Mutations in a minibinder for a bacterial NAD(P)H-dependent oxidoreductase

Our target is a bacterial NAD(P)H-dependent oxidoreductase: MSKVLVTYFSASGVTAGAAETLARAAGADLYEIRPAQAYTKEDLDWNNKQSRSSLEMTDETSRPEMADNDSHAGDYDVIFIGFPIWWGVAPRVVNTFIESNDLTGKKIVIFATSGGSGIDYAINDMKKRYPQLAIAGGRLLSRKDTDAEMRNWVEELGL

We start from this minibinder: MTEEEADEITSEVYGIKEGTPQFRELKNRLFRFAKKYGVELSLFLNRDPEVVKKFEDYVQKEFE

Structure prediction before any mutation:
Amino acid sequence: MSKVLVTYFSASGVTAGAAETLARAAGADLYEIRPAQAYTKEDLDWNNKQSRSSLEMTDETSRPEMADNDSHAGDYDVIFIGFPIWWGVAPRVVNTFIESNDLTGKKIVIFATSGGSGIDYAINDMKKRYPQLAIAGGRLLSRKDTDAEMRNWVEELGL
Amino acid sequence: MTEEEADEITSEVYGIKEGTPQFRELKNRLFRFAKKYGVELSLFLNRDPEVVKKFEDYVQKEFE
């Protein structure tokens, strides 16, 4: 059977909840991509150009430090990578995680939570940034997704 | 709602530079917001405070 890891970054817990349901459905281990400094409400103020999230997202080279890198991603065959959608793409700490681990040769599946944005641009951005990775697609998740709905998706993925 | 109104809101109200991903994404959010709530973008240009606050809260949910 494939070894499955669900990884995620969550600013407020919304993505964490989706990741937990997915991990249960997939029989997966769970790893939080945790920034070294948690985001405060002030850090998440999209309308302040000087907020931490605004500065990170307008800088293509930003790679916020993670609190740890203890995912052991190398031990897994399938890796889910989940995040809230910020400005149509993944938050930069997700890029830190991807670039701090050798994910070549693994099946990678994206998931995201959003307040209204779709996921396709974020998936395509990931494929462009990491052409060496086998990104198999992805899906928007929400806290309303049931265990049964997640098990169906996991089965569709062949897991 | 028009492309020109969305461009004006994005650049003049929010100060986001044309040609950036943020410009494209805020315009997309303006169109989605207008469609979802049946709101005319002209109310934004007139700075209707209820509409502006509702939009800004709508965008803020993306960062949760």

Every structure and change in binding here comes from computation, not measurement.

1. Our first template, the design to beat, is the starting binder, and we try K61S with E64V. K61 grazes target G115, and the E64 backbone hydrogen-bonds to target S12. Computed binding goes down. V64 keeps that bond, adds another and meets target V14, so the contacts don't explain the loss.

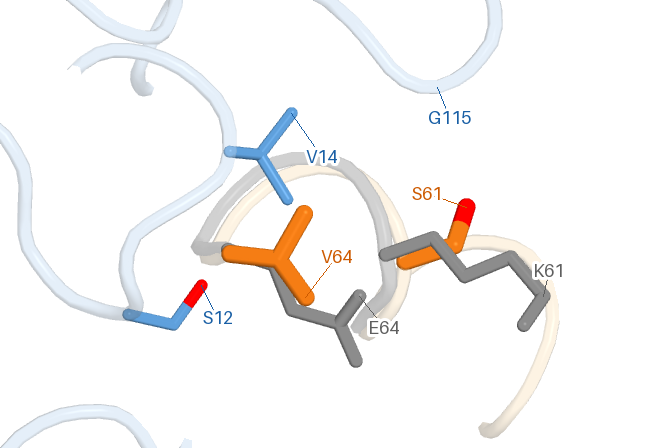
Binder mutations E64V and K61S near target S12, V14 and G115, with old side chains gray, new ones orange and target residues blue. Each close-up shows one of several predicted models, with close polar atoms joined by dashes; only those that persist from model to model count as bonds in the text.

2. Next come V59W and E64Y. V59 rests against target W46, while E64 bonds to target S12. Computed binding goes down sharply, and no reliable bound structure emerges. Two bulky rings may be more than this end of the binder can accommodate.

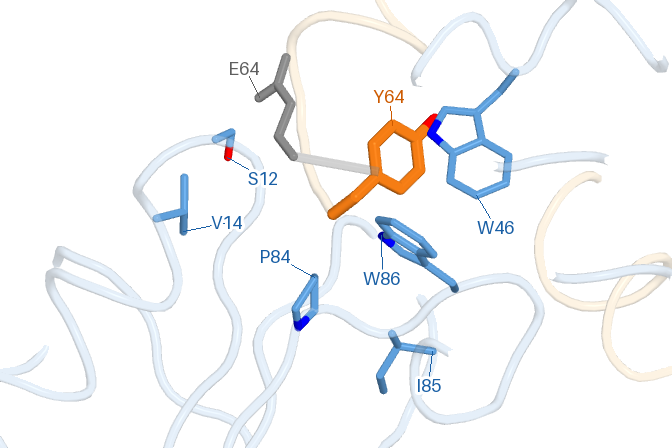
E64Y with target S12, V14, W46 and W86.

3. In the second helix, we pair Q22L with E25V. Q22 hydrogen-bonds to the target's M57 backbone and touches its T58 and W87; E25 lies against target W87 and G88. Computed binding falls. Both replacements still reach W87, but leucine cannot make the M57 bond and valine misses G88. Either loss could matter.

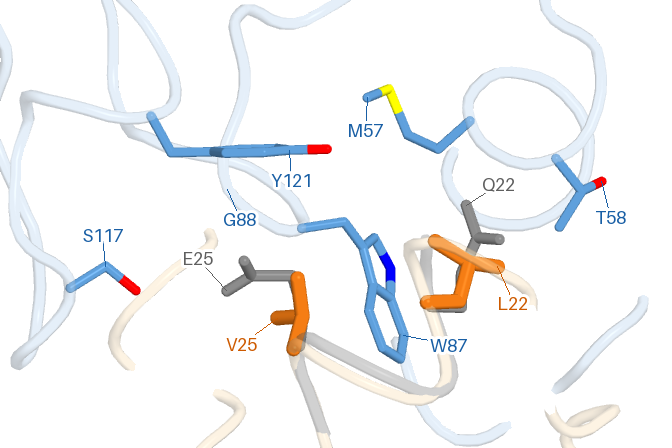
Q22L and E25V with target M57, T58, W87 and G88.

4. Now take Q22R with R24Q. Q22 contacts target M57, T58 and W87, and R24 leans on target Y121. The pair lowers computed binding. R22 retains only W87 and Q24 finds no lasting partner, so a thinner interface is a plausible cause.

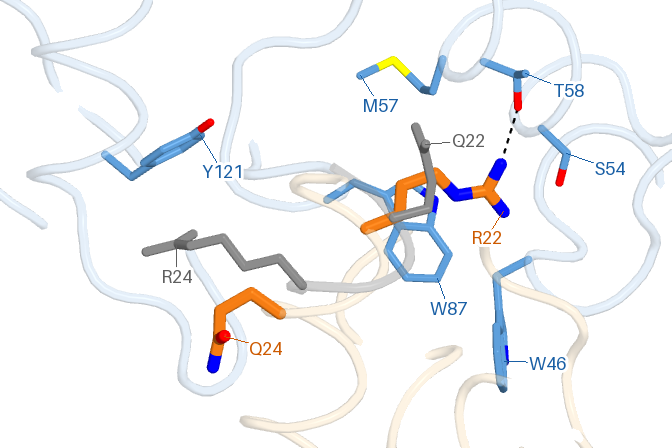
Q22R and R24Q with target M57, T58, W87 and Y121.

5. This trial makes K61S alone, replacing a lysine that only brushes target G115. Computed binding is essentially unchanged, and the template stays. Serine is just as peripheral, which points to E64V as the likelier cause of the drop in trial 1.

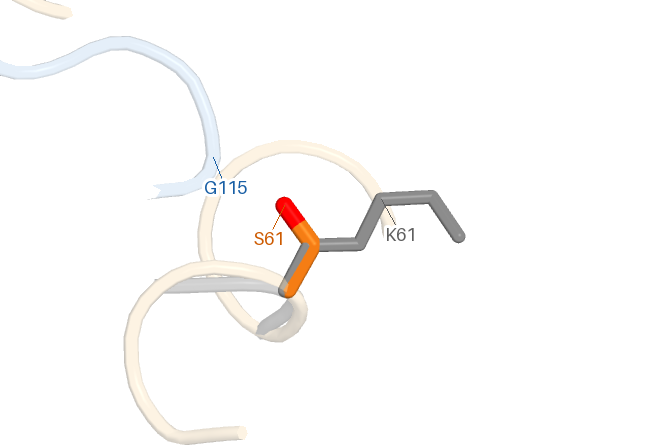
K61S beside target G115.

6. We turn to P21L and R29F. P21 has no stable target contact, and R29 lies against target W87. Computed binding goes up a great deal, and both mutations enter the template. L21 now sits against target V89 and Y121, while F29 only skims target W87 and S117. Leucine plausibly covers a hydrophobic patch, though this trial cannot divide the credit.

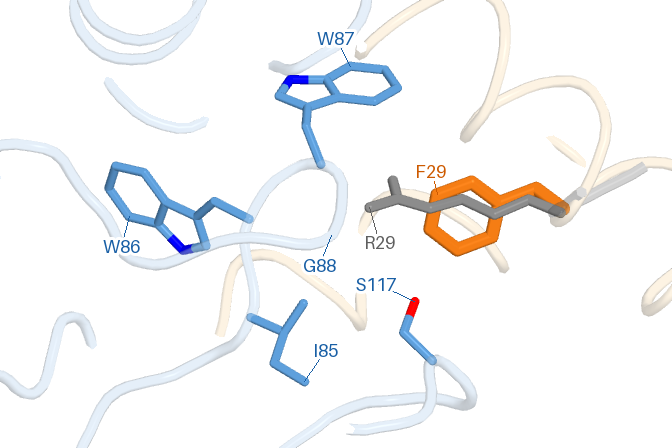
R29F with target W86, W87 and S117.

7. Here we combine L21Y and F63I. L21 touches target V89 and Y121, and F63 nestles among the target's tryptophans W46, W86 and W87. There is a steep fall in computed binding, with no trustworthy model of the complex. Tyrosine may crowd its patch, or isoleucine may fail to fill the ring's space.

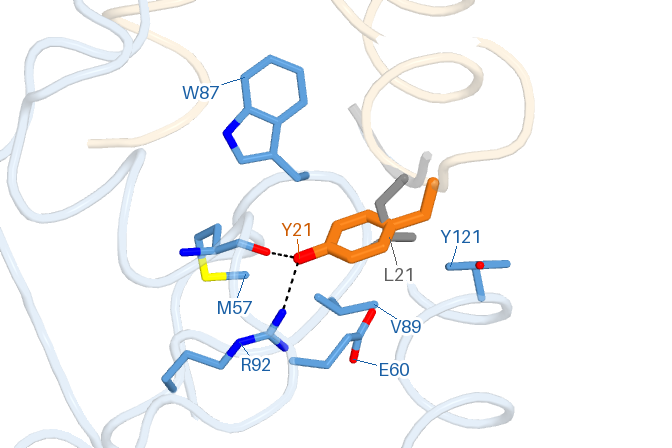
L21Y with target W87, V89, R92 and Y121.

8. Consider E62D, in the fourth helix. E62 touches target S114 and hydrogen-bonds to the backbone of target G115, G116 and S117, plus the S117 side chain. Computed binding goes up, and D62 joins the template. Aspartate keeps all of these but the S117 backbone bond, and binder R32 gains a bond to G116. Perhaps the shorter acid gives up less flexibility on settling into this loop.

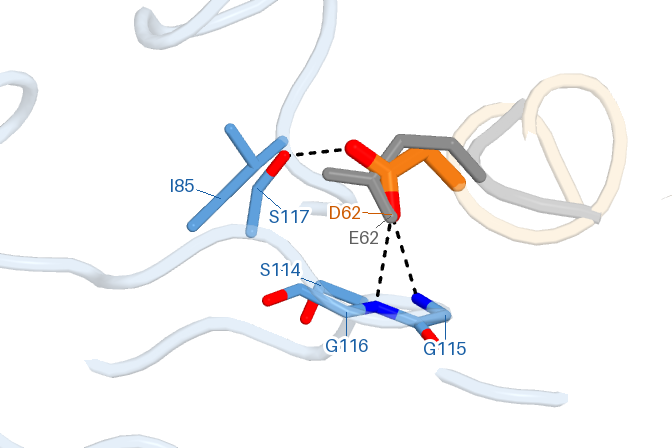
E62D at the target loop from S114 to S117.

9. With E25Y, we replace the glutamate lying against target W87 and G88. Computed binding drops. Tyrosine keeps both contacts, but binder L26 loses target W87 and binder R32 loses its bond to target S117. The ring may displace its neighbours, despite some new contacts elsewhere.

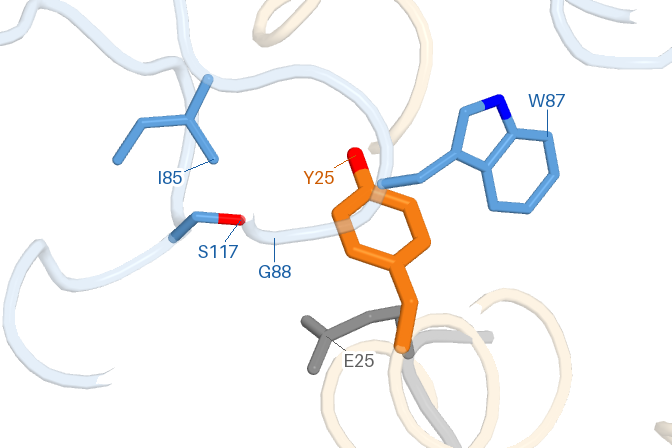
E25Y with target W87, G88 and S117.

10. Our next pair is V59I and D62T. V59 touches target W46, and D62 bonds to target G115, G116 and S117. Computed binding goes far down. I59 still meets W46, whereas T62 loses the hydrogen bonds to the loop, making the missing carboxylate our main suspect.

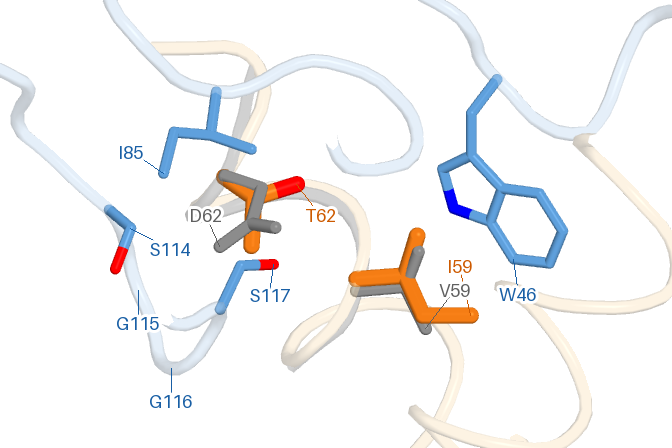
D62T and V59I with target W46 and S114 through S117.

11. Now D62T comes with K61R. D62 holds the same target loop, while K61 is at the fringe of target G115. Again, computed binding falls heavily. T62 manages a backbone bond to G115, and R61 has no persistent contact. With D62T common to both trials, a small neutral hydroxyl looks like a poor substitute for the acid.

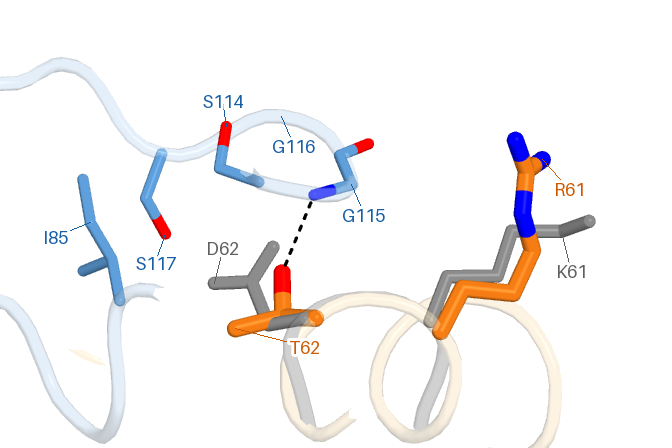
D62T and K61R with target S114 through S117.

12. What about E56I? E56 rests on target W46 and hydrogen-bonds to it through the binder's backbone. Computed binding holds about level, so we keep E56. Isoleucine preserves both interactions, presumably because neither needs a charged side chain.

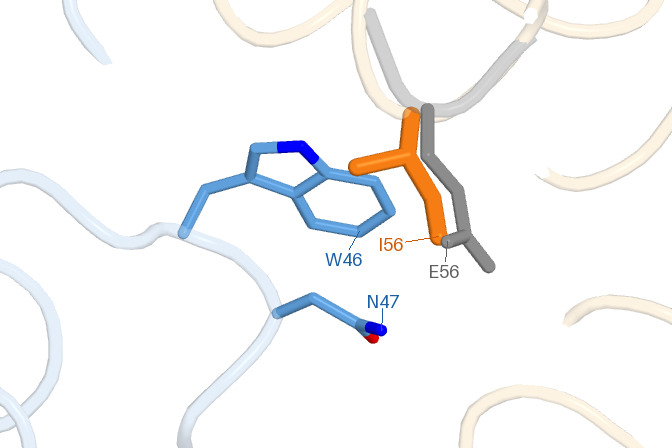
E56I with target W46 and N47.

13. We try Q22I with F29N. Q22 bonds to target M57 and touches target W87; F29 lightly brushes target W87 and S117. Computed binding hardly moves, and the template stands. I22 keeps W87 without the M57 bond, and N29 stays marginal. Unless the effects cancel, neither that bond nor the F29 ring is essential.

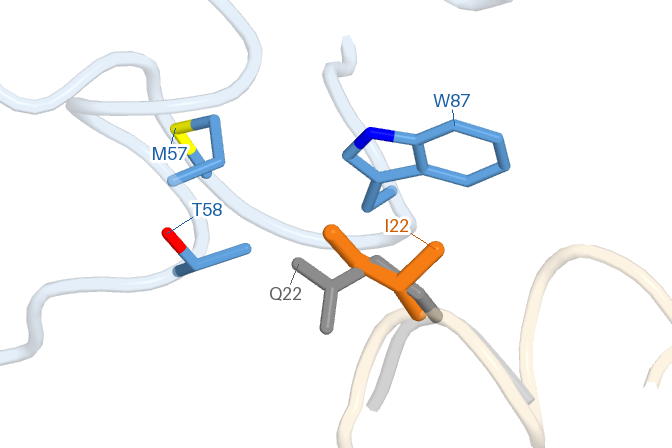
Q22I with target M57, T58 and W87.

14. Next are I16F, in a binder loop, and L41A, in the third helix. I16 just reaches target K49, and L41 has no regular target partner. Up goes computed binding, and we carry both forward. F16 presses against target W46, K49 and W87, while A41 remains off the interface. Added aromatic packing is the likely reason, although neither mutation is tested alone.

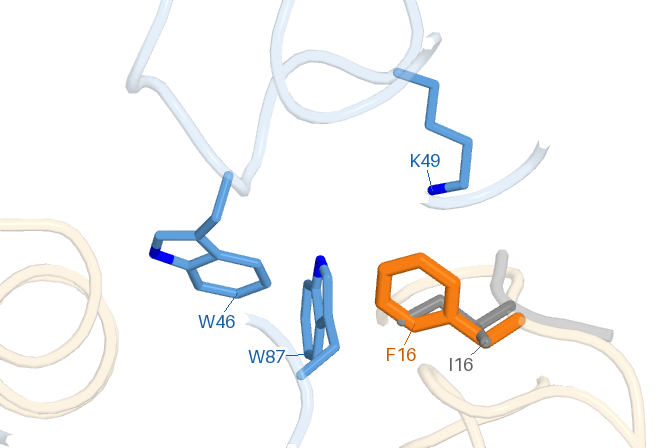
I16F with target W46, K49 and W87.

15. This trial joins E25L to F63V. E25 contacts target W87 and G88, and F63 contacts target W46, W86 and W87. Computed binding goes down by a wide margin. L25 loses G88; V63 keeps W86 and picks up target L44 but lets go of W46 and W87. Valine is probably too small to bridge the tryptophans, though E25L may share the blame.

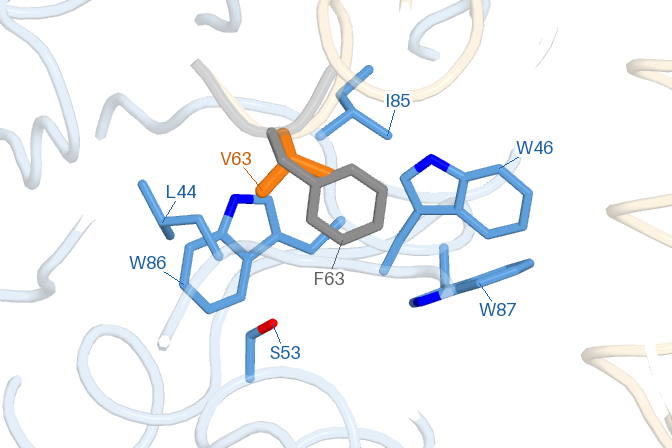
F63V with target L44, W46, W86 and W87.

16. We make R24Q by itself, removing the arginine that leans on target Y121. Computed binding stays about where it was, and R24 remains. Q24 has no steady partner, so the arginine's contact seems dispensable. That casts suspicion on Q22R in trial 4, although the template has since changed.

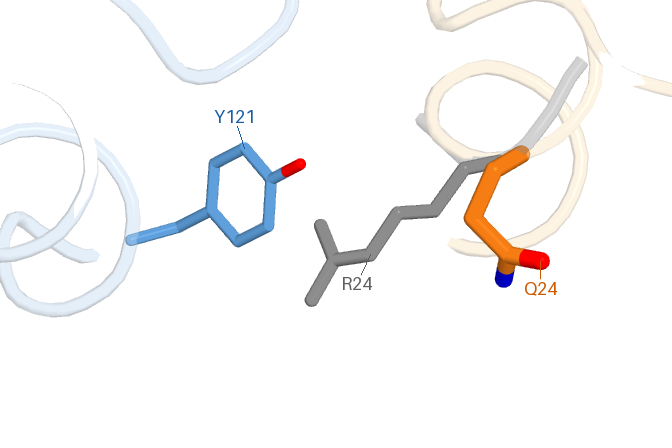
R24Q beside target Y121.

The best design is the template from trial 14, carrying I16F, P21L, R29F, L41A and E62D, with computed binding far above the start: MTEEEADEITSEVYGFKEGTLQFRELKNFLFRFAKKYGVEASLFLNRDPEVVKKFEDYVQKDFE

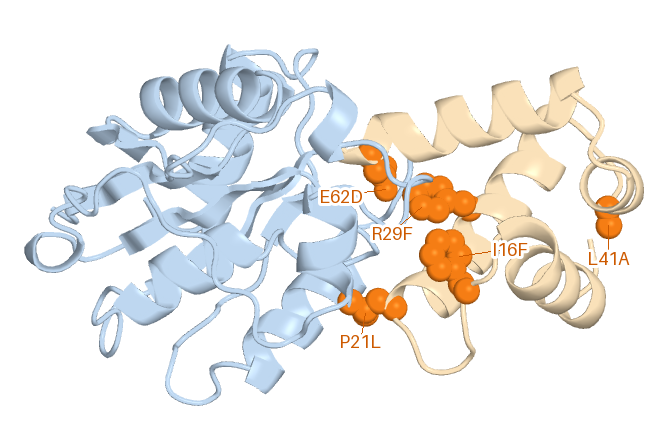
The final complex, with the target pale blue, the binder pale orange and side chains that differ from the start as orange spheres.

So what does this target want? The predictions favor hydrophobic cover for its tryptophans W46, W86 and W87, supplied by phenylalanines at binder positions 16 and 63 alongside Y14, L26 and V59. They also favor leucine at binder position 21, against target V89 and Y121. The target's loop from S114 to S117 calls for an acid at binder position 62, preferably aspartate, with binder R32 adding hydrogen bonds.

On the binder, positions 24, 56 and 61 each tolerate the single mutation tried, while E25 is best left in place. The predictions argue against tyrosine at 25 and threonine at 62. Less certainly, since each comes with a different partner mutation, they disfavor smaller branched residues at 63, large rings at 21 or 59, arginine at 22, and valine or tyrosine at 64.